A binder for this site on the bacterial plasmid stabilization system protein faced a mixed chemical problem: a β-strand offered backbone groups for hydrogen bonding, while the helical surface beside it interspersed nonpolar side chains with acidic and basic ones. Variants of a 92-residue minibinder were compared at this site. All structures and changes in binding described here came from computation rather than measurement.

Target sequence: MKYQLTFTQSAELDLAYFETSVRRVIVDAIKKYLTVDANVPTKRRKQLRENELAPWELRVGIYRVFYEFENETIVKIVSIGYKDHNDLYIQGEKVEL

Starting binder sequence: QRVRKRGANLYIVRVRNKRTGEITYIIVLVFRDENGELHITFKESDTPEVPEEFHPLDDVDEDEEFLPSLRRFLYLLLGDDPDIEYSVEFRN

Backbone model:
């Protein structure tokens, strides 16, 4: 299934927190793994238990891309963060799931 | 309080790789949702043809944040690669 990508302004700000080399890695992974079969769980794409961020995550090394389906053809990128010692951080602030 | 009509702007971004001559397009829709949050939906393509799902609602008011937000997003998406040049065309 092929998907278009939507970024919220919040997700843009989350992405801008990272230095350029990290942003390229994250953006490349989003384009590679979320434009085709984003609704298919894999080692990188996980459906999450109920939480306040999003129903899905993409795992990119220590980075996490939180996403949801806007409809049958659009993946919405909601938040982008990183893991440090099992804690999630978004824009440098710890977030509880 | 007055409910502001939410417009959507359609942009065609023409991306040229100066080293190879390759041309690609990014078809972009910028809009605000019902909560006022700005969204950027895009599709990369070999042609400037606008997908049917990207045709916007009537554009009634310019939102002064749309183009600056798109330009920031394009910087995040394309970087400042010296081999890449692009132009942005408003298409509503």
């Amino acid at each position: 299934m092929k998907y278009q990508l939507t970024f919220t302004q919040s997700a843009e700000l989350d992405l801008a927190y990272f230095e350029t080399s990290v942003r390229r890695v994250i953006v490349d992974a989003i384009k590679k793994y979320l434009t085709v079969d984003a609704n298919v769980p894999t080692k990188r794409r996980k459906q999450l238990r109920e939480n306040e961020l999003a129903p899905w995550e993409l795992r990119v090394g220590i980075y996490r891309v939180f996403y949801e389906f806007e409809n049958e053809t659009i993946v919405k990128i909601v938040s982008i963060g990183y893991k440090d010692h099992n804690d999630l951080y978004i824009q440098g602030e710890k977030v509880e799931l | 309080q007055r409910v502001r009509k939410r417009g959507a702007n359609l942009y065609i971004v023409r991306v040229r790789n100066k080293r190879t001559g390759e041309i690609t397009y990014i078809i972009v829709l910028v809009f605000r949702d019902e909560n006022g949050e700005l969204h950027i939906t895009f599709k990369e393509s070999d042609t400037p043809e606008v997908p049917e799902e990207f045709h916007p609602l009537d554009d009634v008011d310019e939102d002064e944040e749309f183009l600056p937000s798109l330009r920031r997003f394009l910087y995040l998406l394309l970087g400042d690669d010296p081999d890449i040049e692009y132009s942005v065309e408003f298409r509503n």

In the starting model, the binder's third strand paired with the target's strand, with binder L38, I40 and F42 forming backbone hydrogen bonds to target Q9, F7 and L5, respectively. The binder's first helix lay against the adjoining helical surface. Each candidate was made from, and compared with, the current lead, which was initially the starting design.

The first candidate combined E37N and L76T, which were predicted to be highly detrimental to binding. Binder E37, on the third strand, had only grazed target T8, Q9 and S10, whereas L76, on the helix, had rested against target E12, A16 and R23. No reliable bound arrangement emerged. Threonine is shorter than leucine and less suited to helices, so poorer packing was a plausible cause, although the edits were not separated.

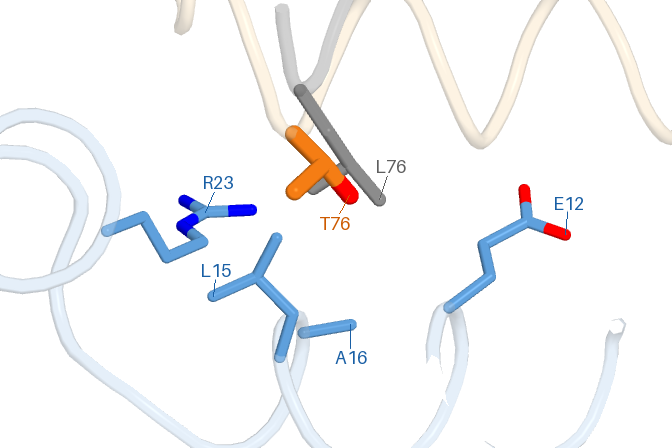
The L76T site is shown with the old side chain in gray, the new one in orange, and target E12, L15, A16 and R23 in blue. These views use one predicted model apiece and draw its polar contacts as dashes; the description keeps to bonds found in a majority of the models.

L38P with F42Y made modelled binding much weaker. Both positions lay in the binder's pairing strand, where L38 had bonded to target Q9 and the F42 ring had contacted target L5 and F7. The candidate could not be placed with confidence. Proline lacks an amide hydrogen and restricts the backbone, so it may have disrupted the pairing.

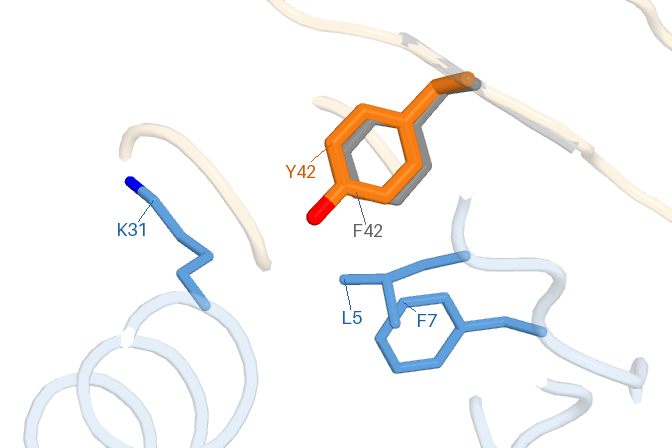
Binder edit F42Y is shown beside target L5, F7 and K31.

H39N with F42Y was expected to leave binding about as it was. Binder N39 lay against target T6 and T8 as histidine had, and Y42 preserved the phenylalanine's contacts. Elsewhere, binder V3 and K5 gained contacts with target I74 and E70, while binder E53 lost its hydrogen bond to target Q4. The tolerance of tyrosine here pointed to proline as the previous candidate's problem. The starting design remained the current lead.

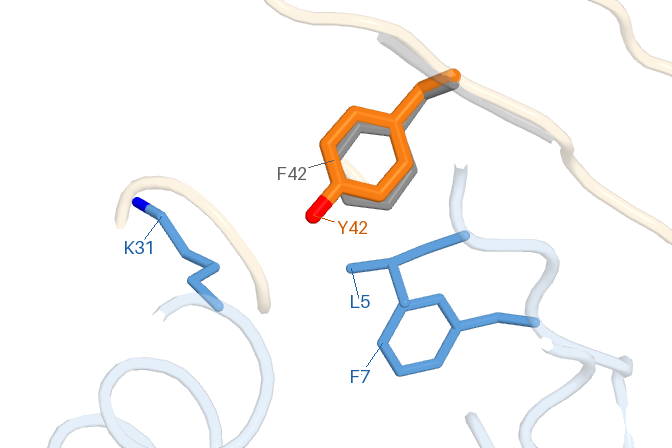
Target L5, F7 and K31 are drawn around this candidate's F42Y edit.

For binding to the target, T41Y with G79E was computed to be strongly detrimental. Binder T41 had hydrogen-bonded to target T6 from the pairing strand, and loop residue G79 had only skimmed target R24. No dependable complex was obtained. A bulky ring might have fitted poorly in place of threonine, or the loop might have needed glycine's flexibility.

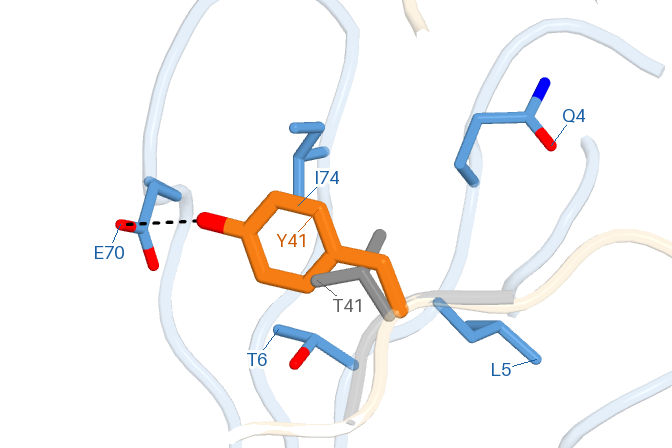
Binder edit T41Y appears with target Q4, L5, T6, E70 and I74.

S69F made predicted binding much stronger. Serine at this position in the binder's helix had scarcely reached target E12, whereas phenylalanine packed against both Q9 and E12, although binder F73 lost its own contact with E12. Glutamine and glutamate carry methylene groups beneath their polar ends, and covering these with a broad ring probably supplied the gain. This candidate became the current lead.

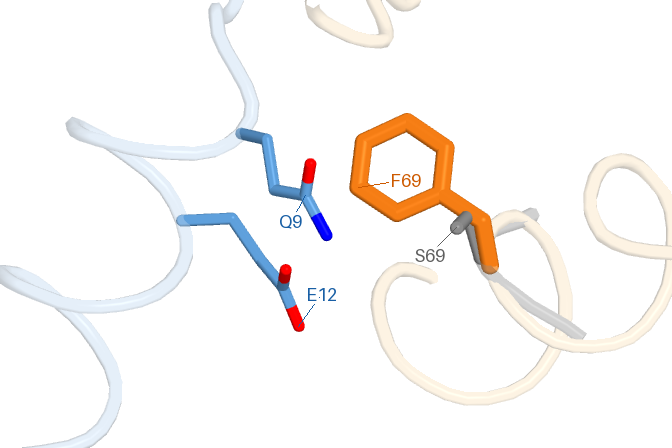
Binder edit S69F is shown next to target Q9 and E12.

E44I was expected to weaken binding. In the current lead, binder E44 on the third strand both touched target K31 and formed a salt bridge with it. Isoleucine retained the packing but had no charge, which suggested that nonpolar contact alone could not replace the attraction to this lysine. Glutamate was kept.

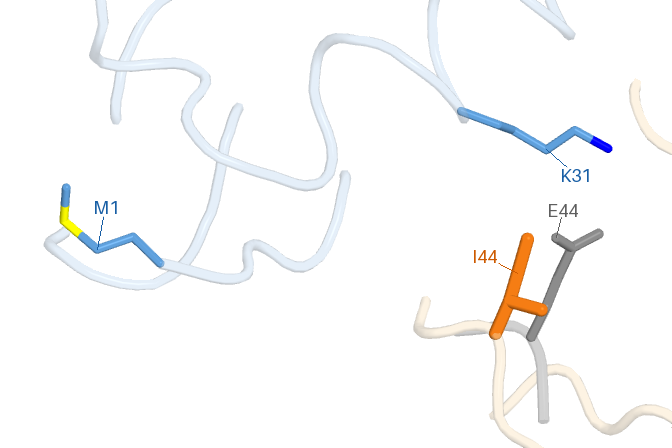
Target M1 and K31 are drawn beside binder edit E44I.

E37H was predicted to be detrimental to binding. With F69 present, binder E37 lay against target Q9 and hydrogen-bonded to the backbone of Q9 and S10. Histidine made no persistent contact with the target. A flexible carboxylate is well suited to accepting hydrogen bonds from backbone amides, and the imidazole ring apparently could not take over that role.

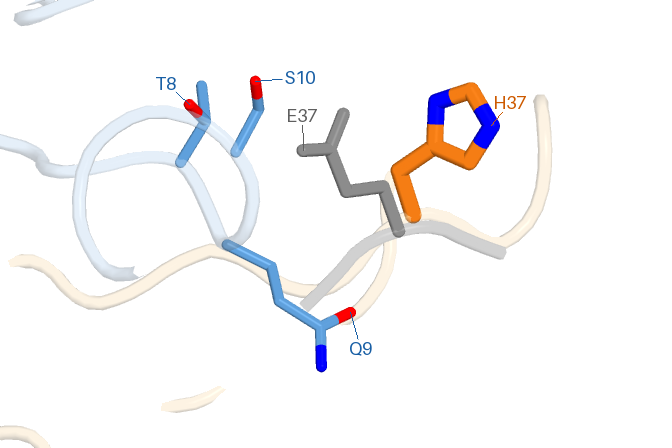
Binder edit E37H appears alongside target T8, Q9 and S10.

Together, F69P and F73Y made computed binding far weaker. In the binder's helix, F69 had covered target Q9 and E12, and F73 had met target F7. The model gave no trustworthy placement for the candidate. Proline removed a ring and could have distorted the helix, while tyrosine added a hydroxyl at a nonpolar contact; either might have contributed.

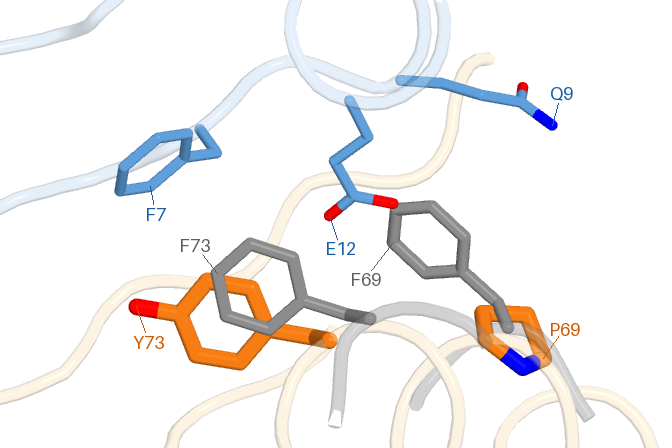
Binder edits F73Y and F69P are shown with target F7, Q9 and E12.

L38K with F69A was expected to reduce binding. Binder K38 kept a backbone hydrogen bond to target Q9 but lacked leucine's packing there, and A69 had no lasting target contact. Binder F73 regained target E12, while binder E37 lost its bond to the backbone of target S10. The result was consistent with a need for nonpolar cover around Q9, which both edits reduced.

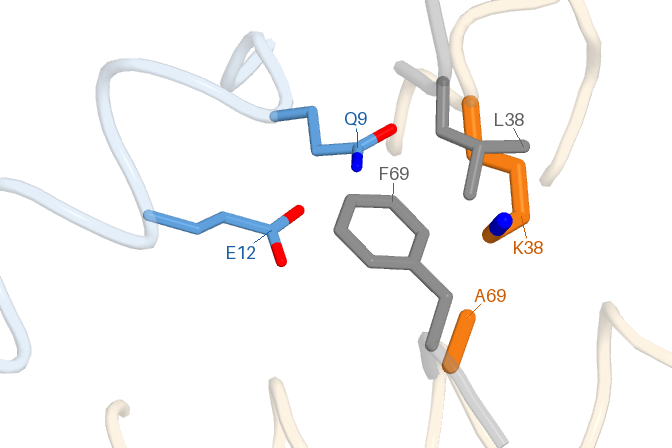
Target Q9 and E12 are drawn with binder edits L38K and F69A.

The pairing of E44Q and F69N was modelled as severely detrimental to binding. It removed both the charge facing target K31 and the ring lying over target Q9 and E12, and the bound structure was left uncertain. Neutral amides presumably replaced these interactions poorly, although the share of each edit was unknown.

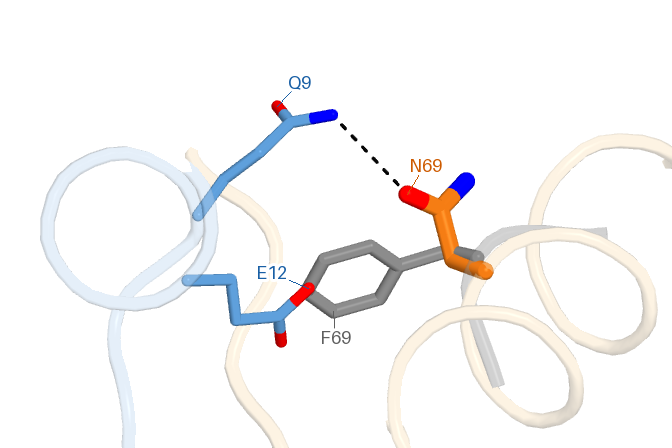
Binder edit F69N is shown near target Q9 and E12.

E44R made predicted binding much weaker. The salt bridge from binder E44 gave way to a positive charge close to target K31. Glutamate, isoleucine and arginine, compared in the same background, thus ranked in the order of attraction, no charge and repulsion, supporting an electrostatic role for this position.

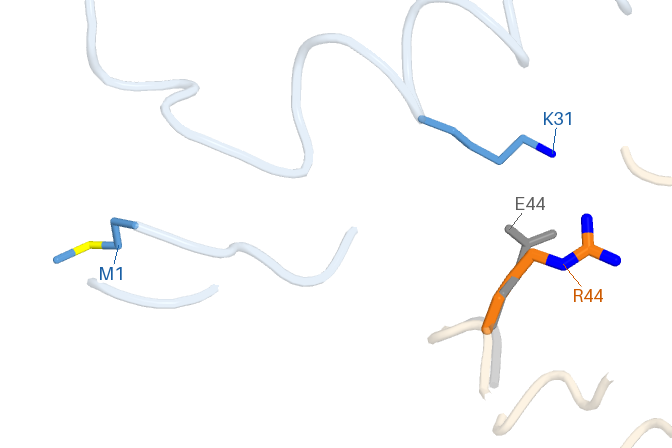
Binder edit E44R appears with target M1 and K31.

I40L with R72K was expected to leave binding essentially unchanged. Binder L40 maintained the backbone hydrogen bond to target F7. On the binder's helix, K72 packed against target E12 in place of arginine's salt bridge, and F73 gained a backbone hydrogen bond to the same residue. These exchanges may have offset one another, and the edits were not carried forward.

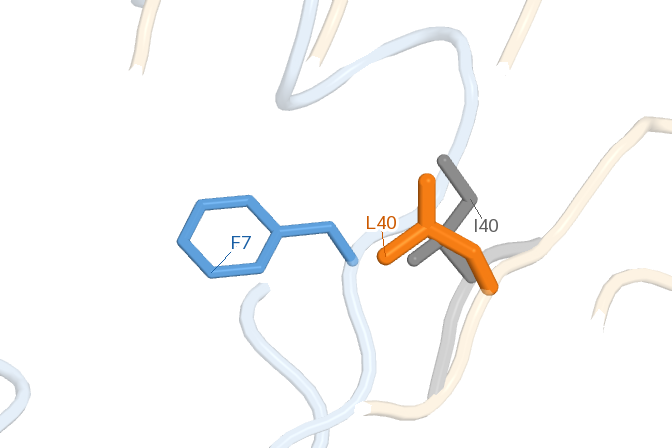
Binder edit I40L is shown beside target F7.

For binding to the target, I40V with R72L was predicted to be roughly neutral. Binder V40 kept the backbone bond to target F7 and added packing against it. Binder L72 touched target E12, and binder F73 again gained a backbone hydrogen bond there. The salt bridge from position 72 therefore seemed replaceable, at least in this combination. The current lead stood.

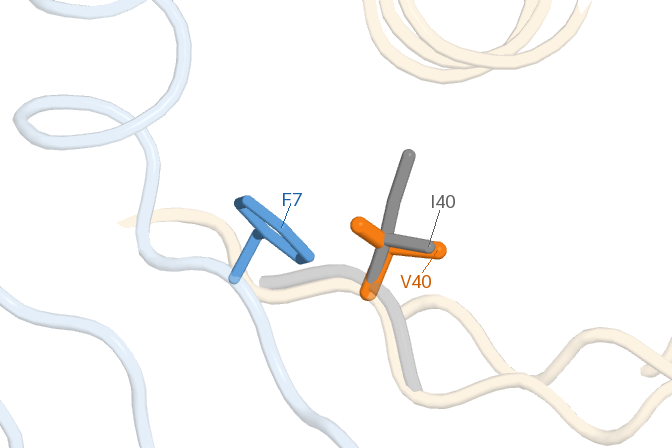
Target F7 is drawn next to binder edit I40V.

H39N with I40V made modelled binding stronger. Binder N39 preserved the contacts with target T6 and T8, while V40 added packing on target F7 to the existing backbone bond. Valine favors β-strands and may have fitted more closely, but each edit had already appeared in a neutral pair, so neither could be credited alone. Both joined S69F in the current lead.

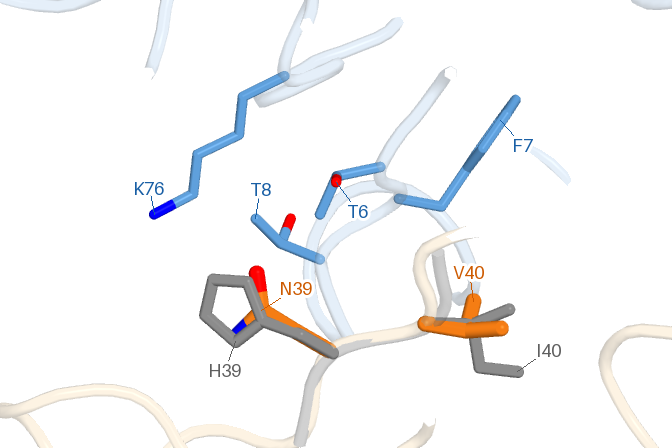
Binder edits H39N and I40V are shown with target T6, F7, T8 and K76.

E37D with R72P was expected to weaken binding greatly. Binder D37 lost glutamate's hydrogen bonds to the backbone of target Q9 and S10, perhaps because it was a methylene shorter. Binder R72 had only brushed target Q9 and E12 in the current lead, and P72 still brushed E12, so any harm from proline more likely arose from helix strain. Contacts gained elsewhere by binder V3, K5 and F73 did not compensate.

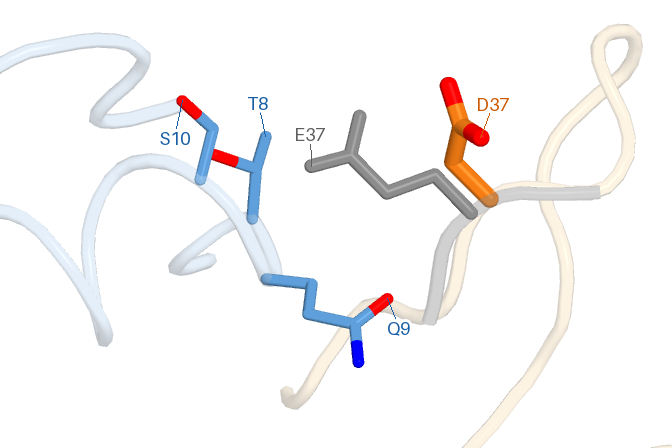
Binder edit E37D appears beside target T8, Q9 and S10.

E44P with L76K was computed to be highly detrimental to binding. Proline abolished the salt bridge to target K31 and may have disturbed the binder's strand. Binder K76 stayed against target E12, A16 and R23 and formed a salt bridge with E12, but lost leucine's contact with target L15. The new ion pair was evidently not enough to offset the combined losses.

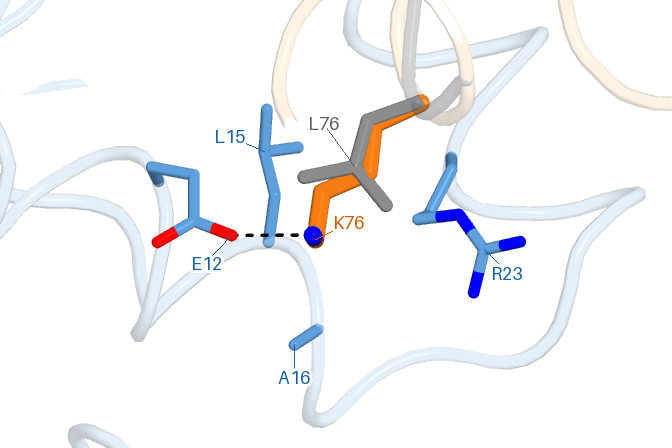
Target E12, L15, A16 and R23 are drawn around binder edit L76K.

V28A with F31Y made predicted binding stronger. Both lay on the binder's second strand, where position 28 had no stable target contact before or after. Binder F31 had lightly touched target T6, and Y31 also grazed target E70. Elsewhere, binder V3 met target I74 and binder K5 formed a salt bridge with target E70, while binder V40 lost its packing on target F7. The V3 and K5 contacts had also arisen in candidates that fared no better, so the contacts did not clearly explain the gain. This candidate became the current lead.

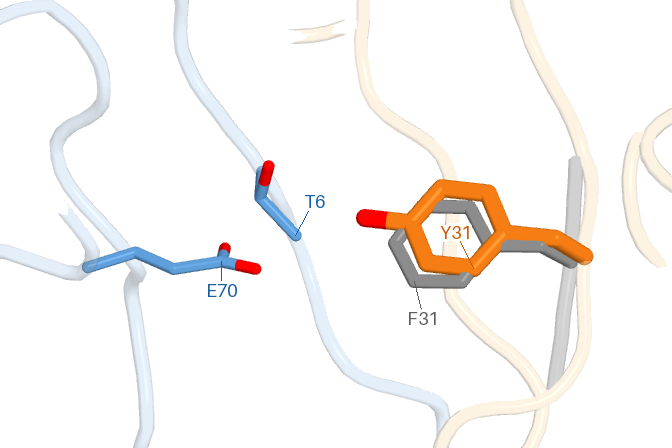
Binder edit F31Y is shown with target T6 and E70.

F73L was expected to leave binding much as it was. Leucine on the binder's helix retained the contact with target F7 and also reached E12, while binder K43 and L77 picked up target Q4 and V27, respectively. An aliphatic side chain apparently served about as well as a ring here. The edit was not adopted.

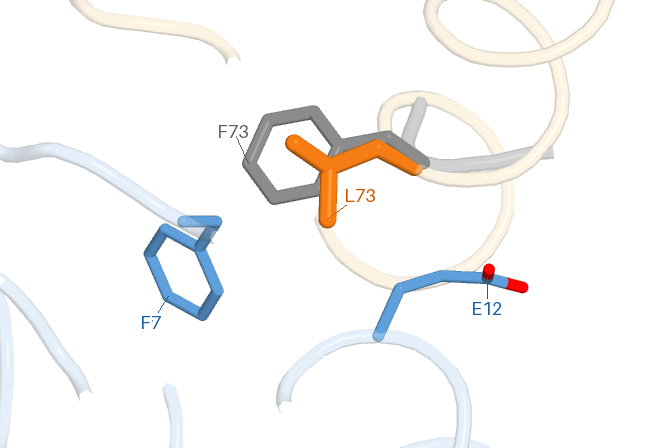
Binder edit F73L appears next to target F7 and E12.

T41M with L76H was predicted to be detrimental to binding. Binder M41 exchanged the hydrogen bond to target T6 for packing on target Q4 and I74. Binder H76 kept leucine's neighbors and added hydrogen bonds to target E12 and R23. The lost threonine bond, or the cost of removing water from histidine, may have outweighed these additions. The current lead was retained.

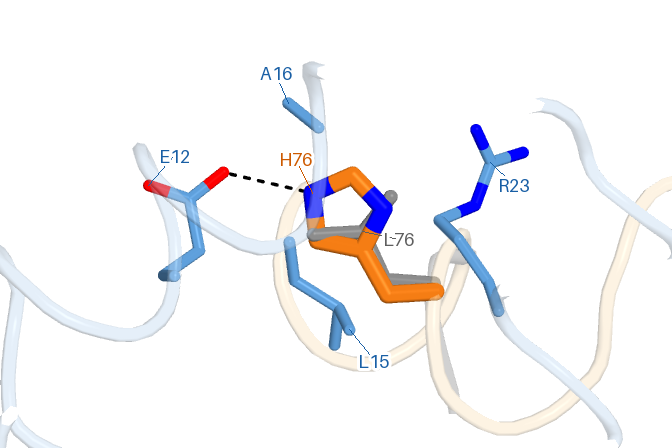
Binder edit L76H is shown among target E12, L15, A16 and R23.

The best design overall carried V28A, F31Y, H39N, I40V and S69F. It was predicted to bind far better than the starting design, and its interface was modelled with confidence.

Final binder sequence: QRVRKRGANLYIVRVRNKRTGEITYIIALVYRDENGELNVTFKESDTPEVPEEFHPLDDVDEDEEFLPFLRRFLYLLLGDDPDIEYSVEFRN

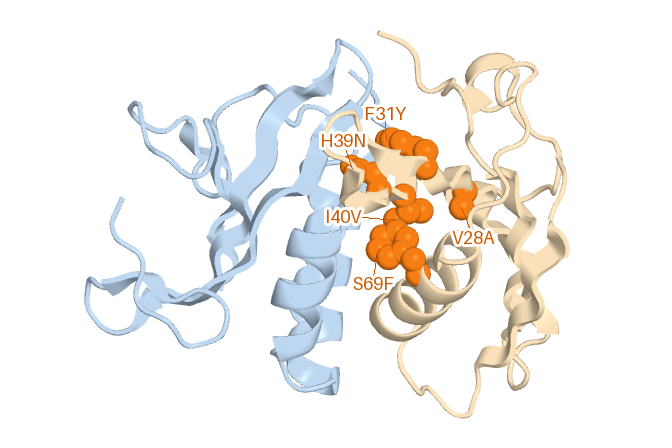
The whole final complex is shown with the target in pale blue, the binder in pale orange, and side chains that differ from the start as orange spheres.

Taken together, the predictions favored a binder strand paired through positions 38, 40 and 42 with target Q9, F7 and L5, and carrying nonpolar or aromatic side chains at those positions. Along this strand, they favored glutamate at 37 for the target backbone near S10, and glutamate at 44 opposite target K31. Asparagine at 39 and valine at 40 were favored as a pair, as were alanine at 28 and tyrosine at 31 on the second strand. Support for threonine at 41, bonded to target T6, came only from combined edits.

On the binder's helix, the clearest predicted preference was for phenylalanine at 69, covering target Q9 and E12. Leucine at 76 suited the target patch of E12, L15, A16 and R23, though it was never varied alone. Binder position 73 accepted phenylalanine or leucine against target F7, and position 72 appeared to tolerate lysine or leucine. The predictions disfavored removing or reversing the charge at 44, and also disfavored candidates with histidine or aspartate at 37, small side chains at 69, polar ones at 76, or proline in the pairing strand or the helix.